Engineer: What surface does this 68-residue minibinder cover on its target, a DUF1933 domain-containing protein from Rahnella?

The target: LITIFFNYHEESEWVNVKEKMKSVDDEISYIESNIFKIAYSGAINERINFSDDKESVLLGYITDNDFVHLKNILNVKNEQMSKCEILKMLVRKHGYQSLSLLSGSFCFIDYNNNTKSVTVIRDRIGLVTLFACKAGNGWVYSSRIKFLLELS

The starting binder: MIIKILQYEDILVVSFYLYEDEPPLGLFAMKGNKFKEFSQEEIEEIEKVRDQFKDNDEFTKYVASYLN

The two are predicted to dock like this:
């Protein structure tokens, strides 16, 4: 299961979210950026990658062949560029539809500051169900509705 | 599939796309405890005027006006 949280920079509300996550699962990992804060759990702990600005997240895996192919398409010269950063470049240049070209098992989450939108793309047919609730002056999104009920 | 999420204050607008350059297959809005799944006719109506909004915040508020 994938649990994905987006929250505003309200520290007391974020502390509450973290405490509630620990009551649901013992192995919670956290990423905190200026744009959003993510708490996640389950088998994806070792398969999460962030863009350099932490505004994009790759959950899961793309193949090494796809990674090399994307570097060629994008004419990338930087040997140190992460898979998530490559995907961010790809979607900025060619749109989110371009991710349909990839093999692998992944979910890509991207915040575009220019449009103030969050986009979630999966590599397979299926529903990414996100529920939201108000938490103080912010919003919390989760793949688990029961978790959101506990926060309200 | 592509899922776009727009947020403004207590408004959440969620769109489901097969292709970014085509109208969404599904559109949902929430404000407070109100929730709406939009019909295809309503989606078409909204898409006709989508480009009239200066940014996604104004569009989000417009979509939420259907919840009344």
């Amino acid at each position: 299961l994938i649990t994905i949280f987006f929250n505003y920079h309200e520290e007391s509300e974020w502390v509450n979210v973290k405490e509630k996550m620990k009551s649901v699962d013992d192995e919670i990992s956290y990423i905190e950026s200026n744009i959003f804060k993510i708490a996640y759990s389950g088998a994806i702990n070792e398969r999460i990658n962030f863009s350099d600005d932490k505004e994009s997240v790759l959950l899961g895996y793309i193949t090494d062949n796809d990674f090399v192919h994307l570097k060629n398409i994008l004419n990338v010269k930087n040997e140190q560029m992460s898979k998530c950063e490559i995907l961010k470049m790809l979607v900025r240049k060619h749109g989110y539809q371009s991710l349909s070209l990839l093999s692998g098992s992944f979910c890509f989450i991207d915040y575009n500051n220019n449009t103030k939108s969050v986009t979630v793309i999966r590599d397979r047919i299926g529903l990414v169900t996100l529920f939201a609730c108000k938490a103080g002056n912010g919003w919390v999104y989760s793949s688990r509705i029961k978790f959101l009920l506990e926060l309200s | 599939m592509i899922i776009k999420i727009l947020q403004y204050e207590d408004i959440l607008v969620v769109s489901f796309y097969l292709y970014e350059d085509e109208p969404p297959l599904g559109l949902f809005a929430m404000k407070g405890n109100k929730f709406k799944e939009f019909s295809q006719e309503e989606i078409e109506e909204i898409e006709k005027v989508r480009d009239q909004f200066k940014d996604n915040d104004e569009f989000t508020k417009y979509v939420a006006s259907y919840l009344n």

Analyst: It covers an exposed strand and its surroundings. The binder's first strand pairs with target V118 and V120, while other contacts reach the target's helical Y96 and Q97 and aromatic W139 and Y141. All structures and binding effects here are computed estimates, untested by experiment. Each mutant is compared with the reference, the best design so far.

Engineer: Would one expect Y19→D with E20→N to bind less well than the starting reference?

Analyst: Yes, weaker binding is predicted. In the reference, these loop residues rest against target Y96 and Q97, and binder E20 hydrogen-bonds to their backbone. The mutant cannot be placed reliably, and neither replacement can be blamed alone.

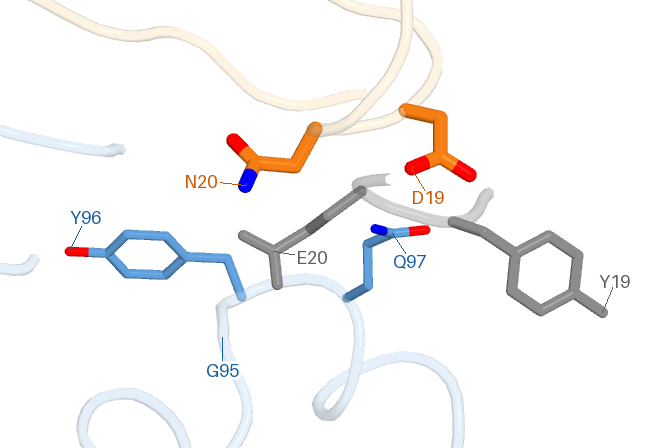
Y19→D and E20→N near target G95, Y96 and Q97, with old side chains gray, new ones orange and target residues blue. Dashes in these pictures mark polar contacts in a single prediction; the description keeps to bonds found in a majority of the models.

Engineer: Is K4→Q, in the first strand, an improvement or a regression?

Analyst: Neither; predicted binding is on par. The side chain trades contact with target Y96 and T119 for S117, suggesting that its positive charge is dispensable.

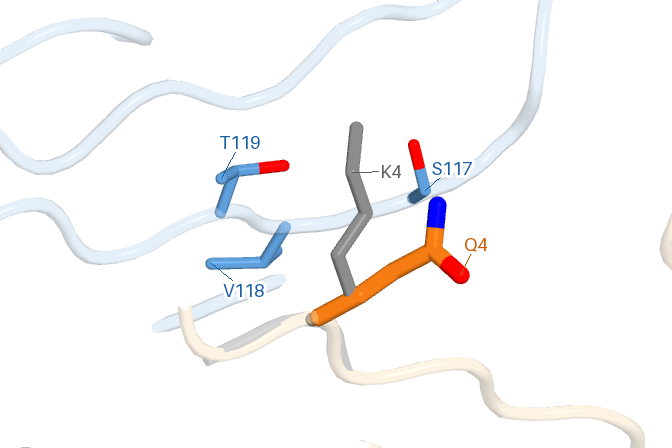
K4→Q beside target S117, V118 and T119, with the old binder overlaid on the new pose.

Engineer: Can D10→E with N56→E be regarded as beneficial?

Analyst: No, it is predicted to be detrimental. Binder loop residue D10 lies against target W139, and N56, in the binder's second helix, hydrogen-bonds to the backbone of target T115. Longer side chains may fit poorly, but there is no dependable mutant pose to check.

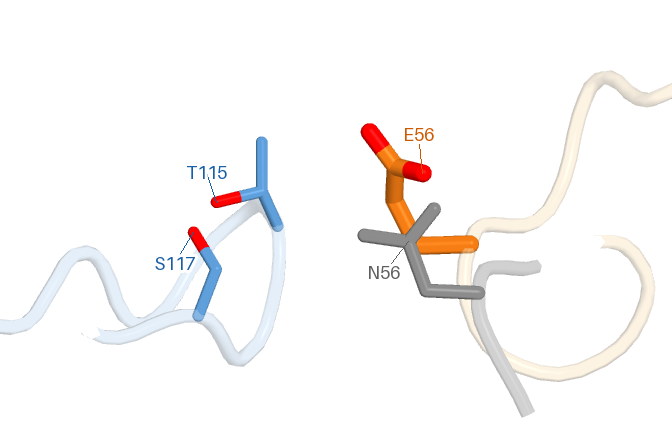
N56→E near target T115 and S117.

Engineer: Is L12→V, in the second strand, expected to weaken binding?

Analyst: No, comparable binding is predicted. Leucine touches target Y141 and valine touches W139, so one aromatic partner may substitute for another.

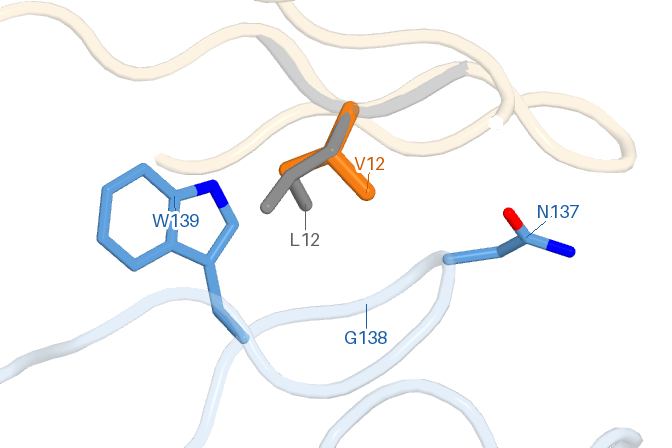
L12→V overlaid near target N137, G138 and W139.

Engineer: Is M1→L with L18→A a step forward or back?

Analyst: Neither, by prediction. Binder position 1 goes from glancing contacts to a backbone hydrogen bond with target R122, without evident benefit. Loop position 18 only grazes target Q97 either way.

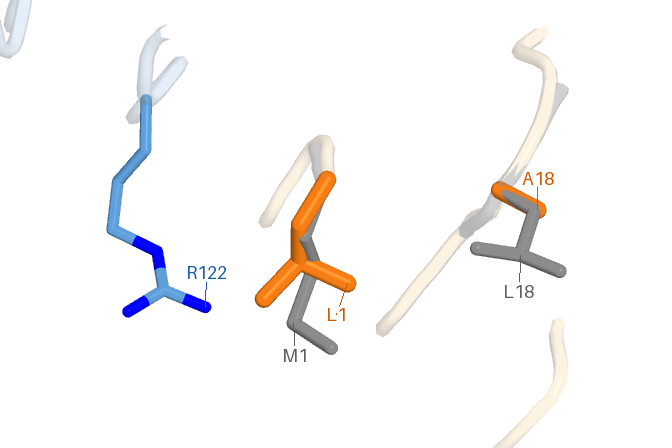
M1→L and L18→A overlaid, with target R122.

Engineer: Does F16→E, in the second strand, help engage the target?

Analyst: Yes, it is predicted to help, and this mutant becomes the reference. Phenylalanine has no lasting target contact, whereas glutamate brushes target Y141, and binder Q7 gains a hydrogen bond to target H9. A carboxylate may suit the nearby tyrosine hydroxyl, though such light contact explains little.

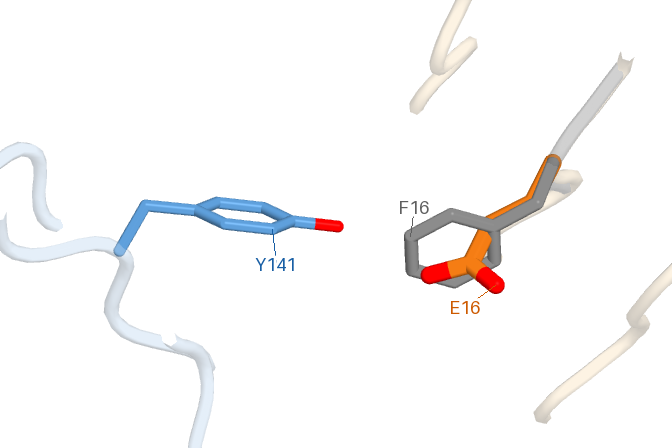
F16→E overlaid beside target Y141.

Engineer: Is M1→S with I3→N expected to bind less well than the reference?

Analyst: Yes, the predicted binding is weaker. Serine adds hydrogen bonds to target R122, but asparagine, while keeping the backbone bond to target V120, loses isoleucine's packing on V120 and Y141. Binder I2 also leaves target Y96. The losses may outweigh the gains, though neither replacement is isolated.

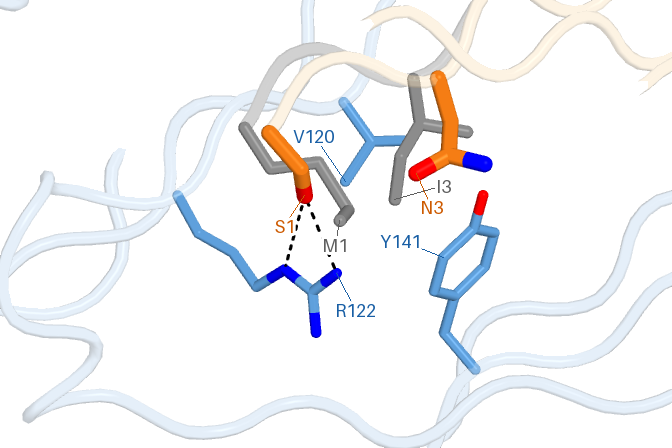
M1→S and I3→N with target V120, R122 and Y141.

Engineer: Is I3→V an improvement or a regression?

Analyst: Neither; it is modelled as on par. Valine also keeps the backbone bond while losing the packing on target V120 and Y141, and binder I2 again leaves target Y96. Those losses alone therefore seem insufficient to explain the previous mutant.

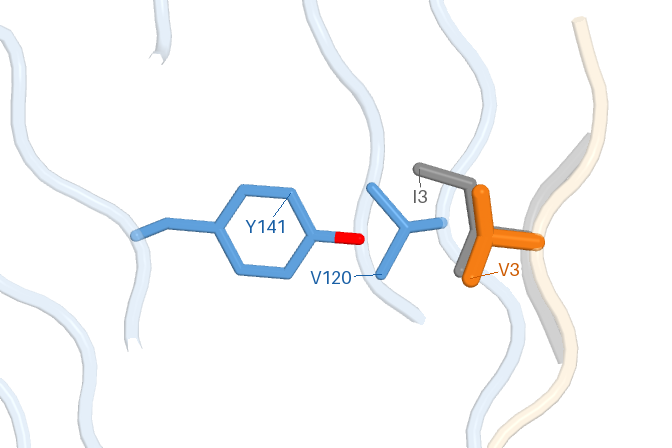
I3→V beside target V120 and Y141.

Engineer: Can E9→Q with N56→H be considered beneficial?

Analyst: No, the computed effect is detrimental. Binder loop position 9 loses a backbone hydrogen bond to target H9, and histidine leans on target T115 without asparagine's hydrogen bond. The salt bridge from binder D57 to target K116 also disappears. Any of these polar losses could contribute.

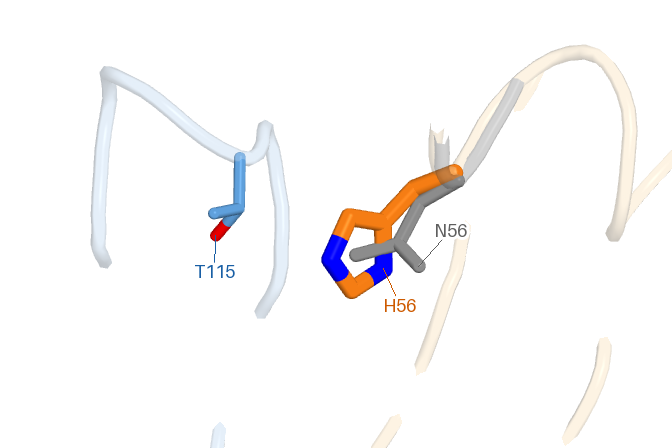
N56→H overlaid beside target T115.

Engineer: Would the N33→D mutant be predicted to bind less well than the reference?

Analyst: No, similar binding is expected. This loop residue skims target K134 and N137 before, and only N137 afterward. It seems peripheral, and the accompanying loss of binder M30's packing on target N137 and G138 appears tolerable.

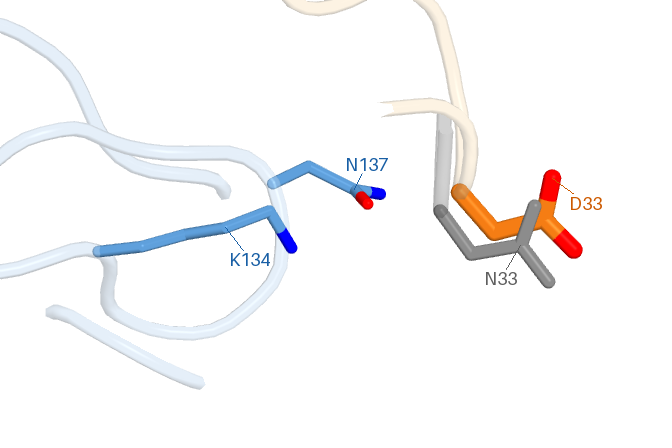
N33→D near target K134 and N137.

Engineer: Is L6→F, in the first strand, a gain or a loss?

Analyst: A predicted loss. Both side chains contact target S117, but binder I2 loses target Y96 and Q97, and binder E20 loses its backbone hydrogen bond with Q97. The bulkier ring may shift the binder off that helix, despite a new hydrogen bond from binder K4 to target T119.

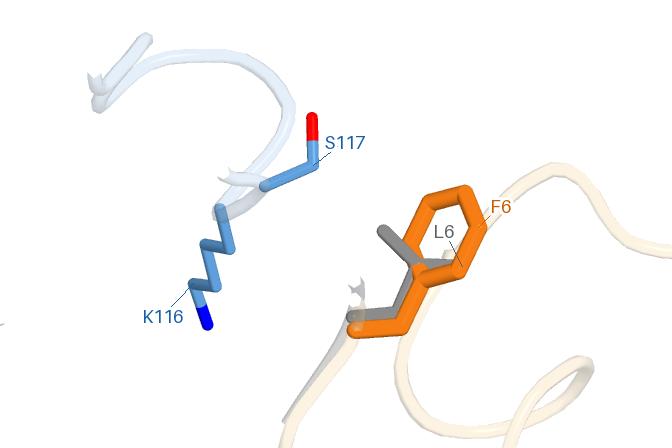
L6→F beside target K116 and S117.

Engineer: Is Q7→K with D10→N expected to benefit binding?

Analyst: Yes, a benefit is predicted, and both join E16 in the reference. Position 7, in the binder's first strand, stays against target Y8 but exchanges a hydrogen bond to target H9 for packing on target N7 and a bond to its backbone. Binder position 10 remains marginal. Lysine's reach may help, but the credit belongs to the pair.

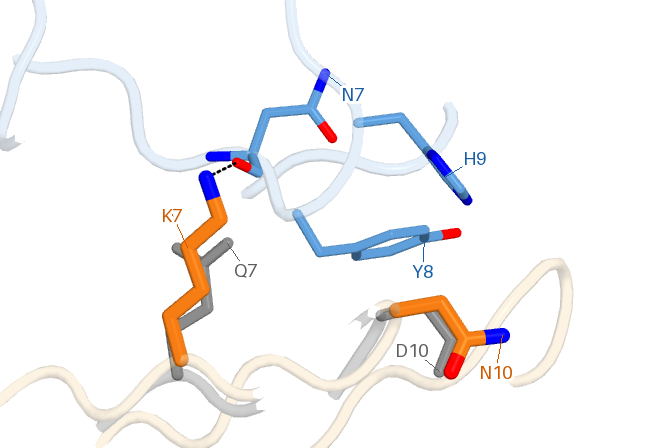
Q7→K and D10→N with target N7, Y8 and H9.

Engineer: Is K4→Y with F28→V predicted to weaken binding?

Analyst: Yes, it is expected to bind less well. Binder position 4 moves from target T119 to S117, where it hydrogen-bonds, and binder I2 loses target Y96. Position 28, in the binder's third strand, still meets target W139, though valine offers less surface. Either replacement could be responsible.

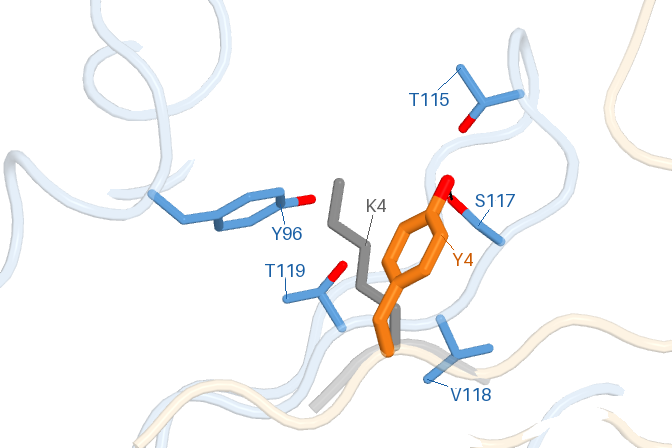
K4→Y among target Y96, T115, S117, V118 and T119.

Engineer: Is I5→T an improvement or a regression?

Analyst: A large predicted regression. This first-strand isoleucine packs against target F6 and V118 and pairs with the V118 backbone. Threonine yields no trustworthy pose; its smaller, polar side chain probably suits that hydrophobic patch poorly.

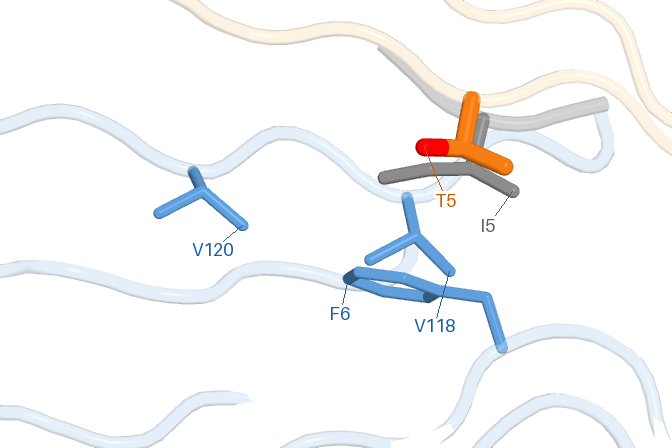
I5→T near target F6, V118 and V120.

Engineer: Can E16→K be regarded as helpful?

Analyst: No, it is predicted to hurt. In the current reference, glutamate hydrogen-bonds to target Y141. Lysine finds no stable partner, and binder I3 loses its packing on target V120 and Y141, suggesting that the charge reversal unsettles neighboring contacts.

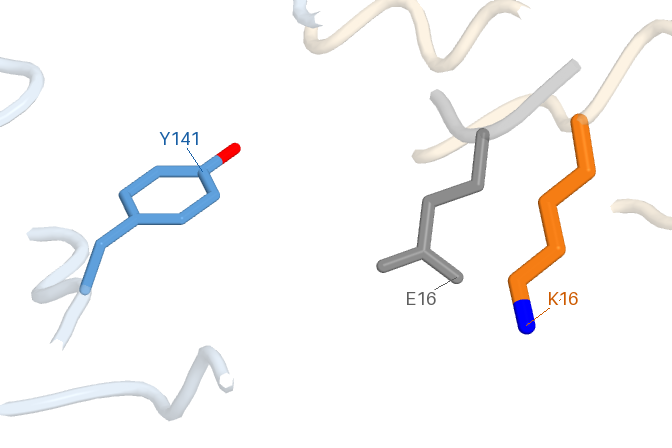
E16→K beside target Y141.

Engineer: Would one expect E16→I to bind less well?

Analyst: Yes, the predicted binding is far weaker. Isoleucine also forfeits the bond to target Y141 and makes no lasting contact. With phenylalanine, lysine and isoleucine all trailing glutamate, this position appears to favor a carboxylate.

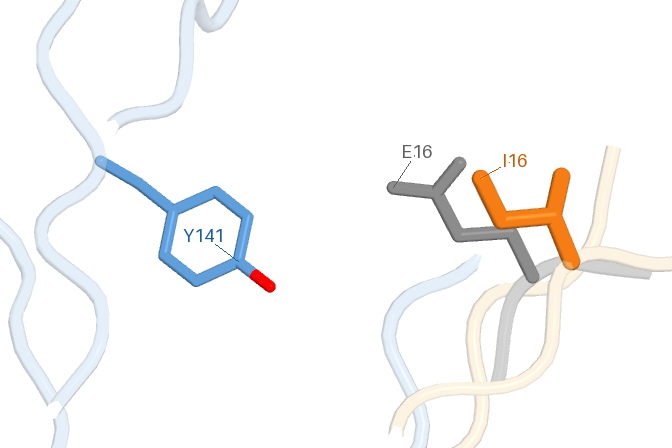
E16→I beside target Y141.

Engineer: Is I3→D a step forward or back?

Analyst: Forward, by prediction, making this the reference. Aspartate keeps the backbone bond to target V120 and replaces packing on V120 and Y141 with a salt bridge to target R122 and a hydrogen bond to Y141. Binder E16 switches from Y141 to its own salt bridge with R122, and binder I5 gains contact with Y141. This network plausibly outweighs binder I2 leaving target Y96 and Q97, and uses a charge that asparagine and valine lack.

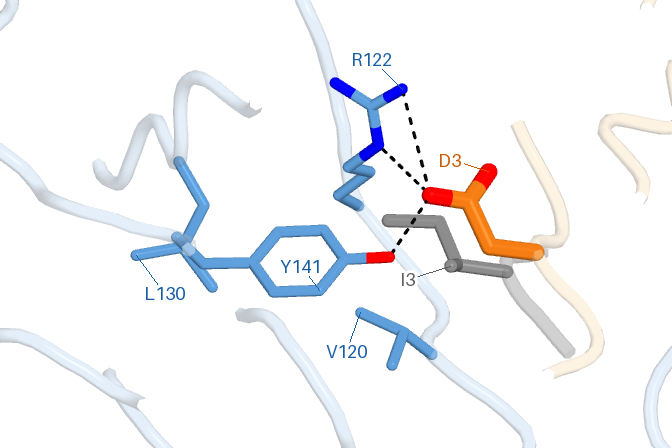
I3→D with target V120, R122, L130 and Y141.

Engineer: Which design comes out best overall?

Analyst: The one carrying I3→D, Q7→K, D10→N and F16→E. It is predicted to bind far better than the start, with a confidently modelled interface.

Its sequence: MIDKILKYENILVVSEYLYEDEPPLGLFAMKGNKFKEFSQEEIEEIEKVRDQFKDNDEFTKYVASYLN

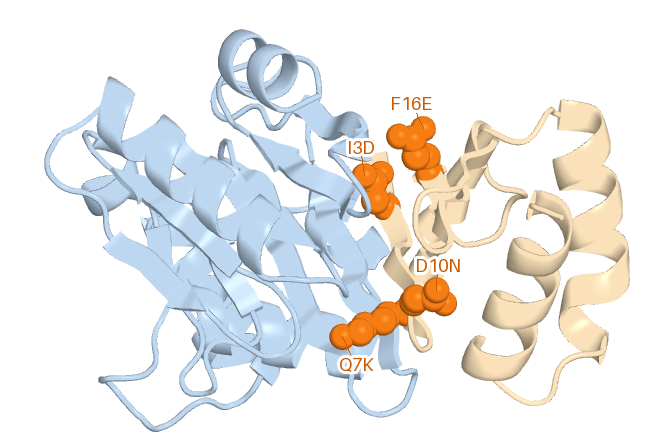
The final complex, with the target pale blue, the binder pale orange and side chains that differ from the start as orange spheres.

Engineer: What does this target want from a binder?

Analyst: The predictions favor a first strand whose positions 1, 3 and 5 pair with the backbone of target R122, V120 and V118. Binder position 5 does best with hydrophobic isoleucine against target F6, V118 and Y141, and binder positions 3 and 16 with acids near target R122 and Y141. Binder K7, against target Y8, is favored together with binder N10.

Around that core, the binder's nonpolar L12, V14, F28 and M30 cover target W139, while binder N56 and D57 make polar contacts with target T115 and K116.

The predictions argue against threonine at binder position 5, phenylalanine at 6, and hydrophobic or positive side chains at 16. Replacing binder Y19, E20, F28 or N56 also looks risky, though that evidence comes only from paired replacements.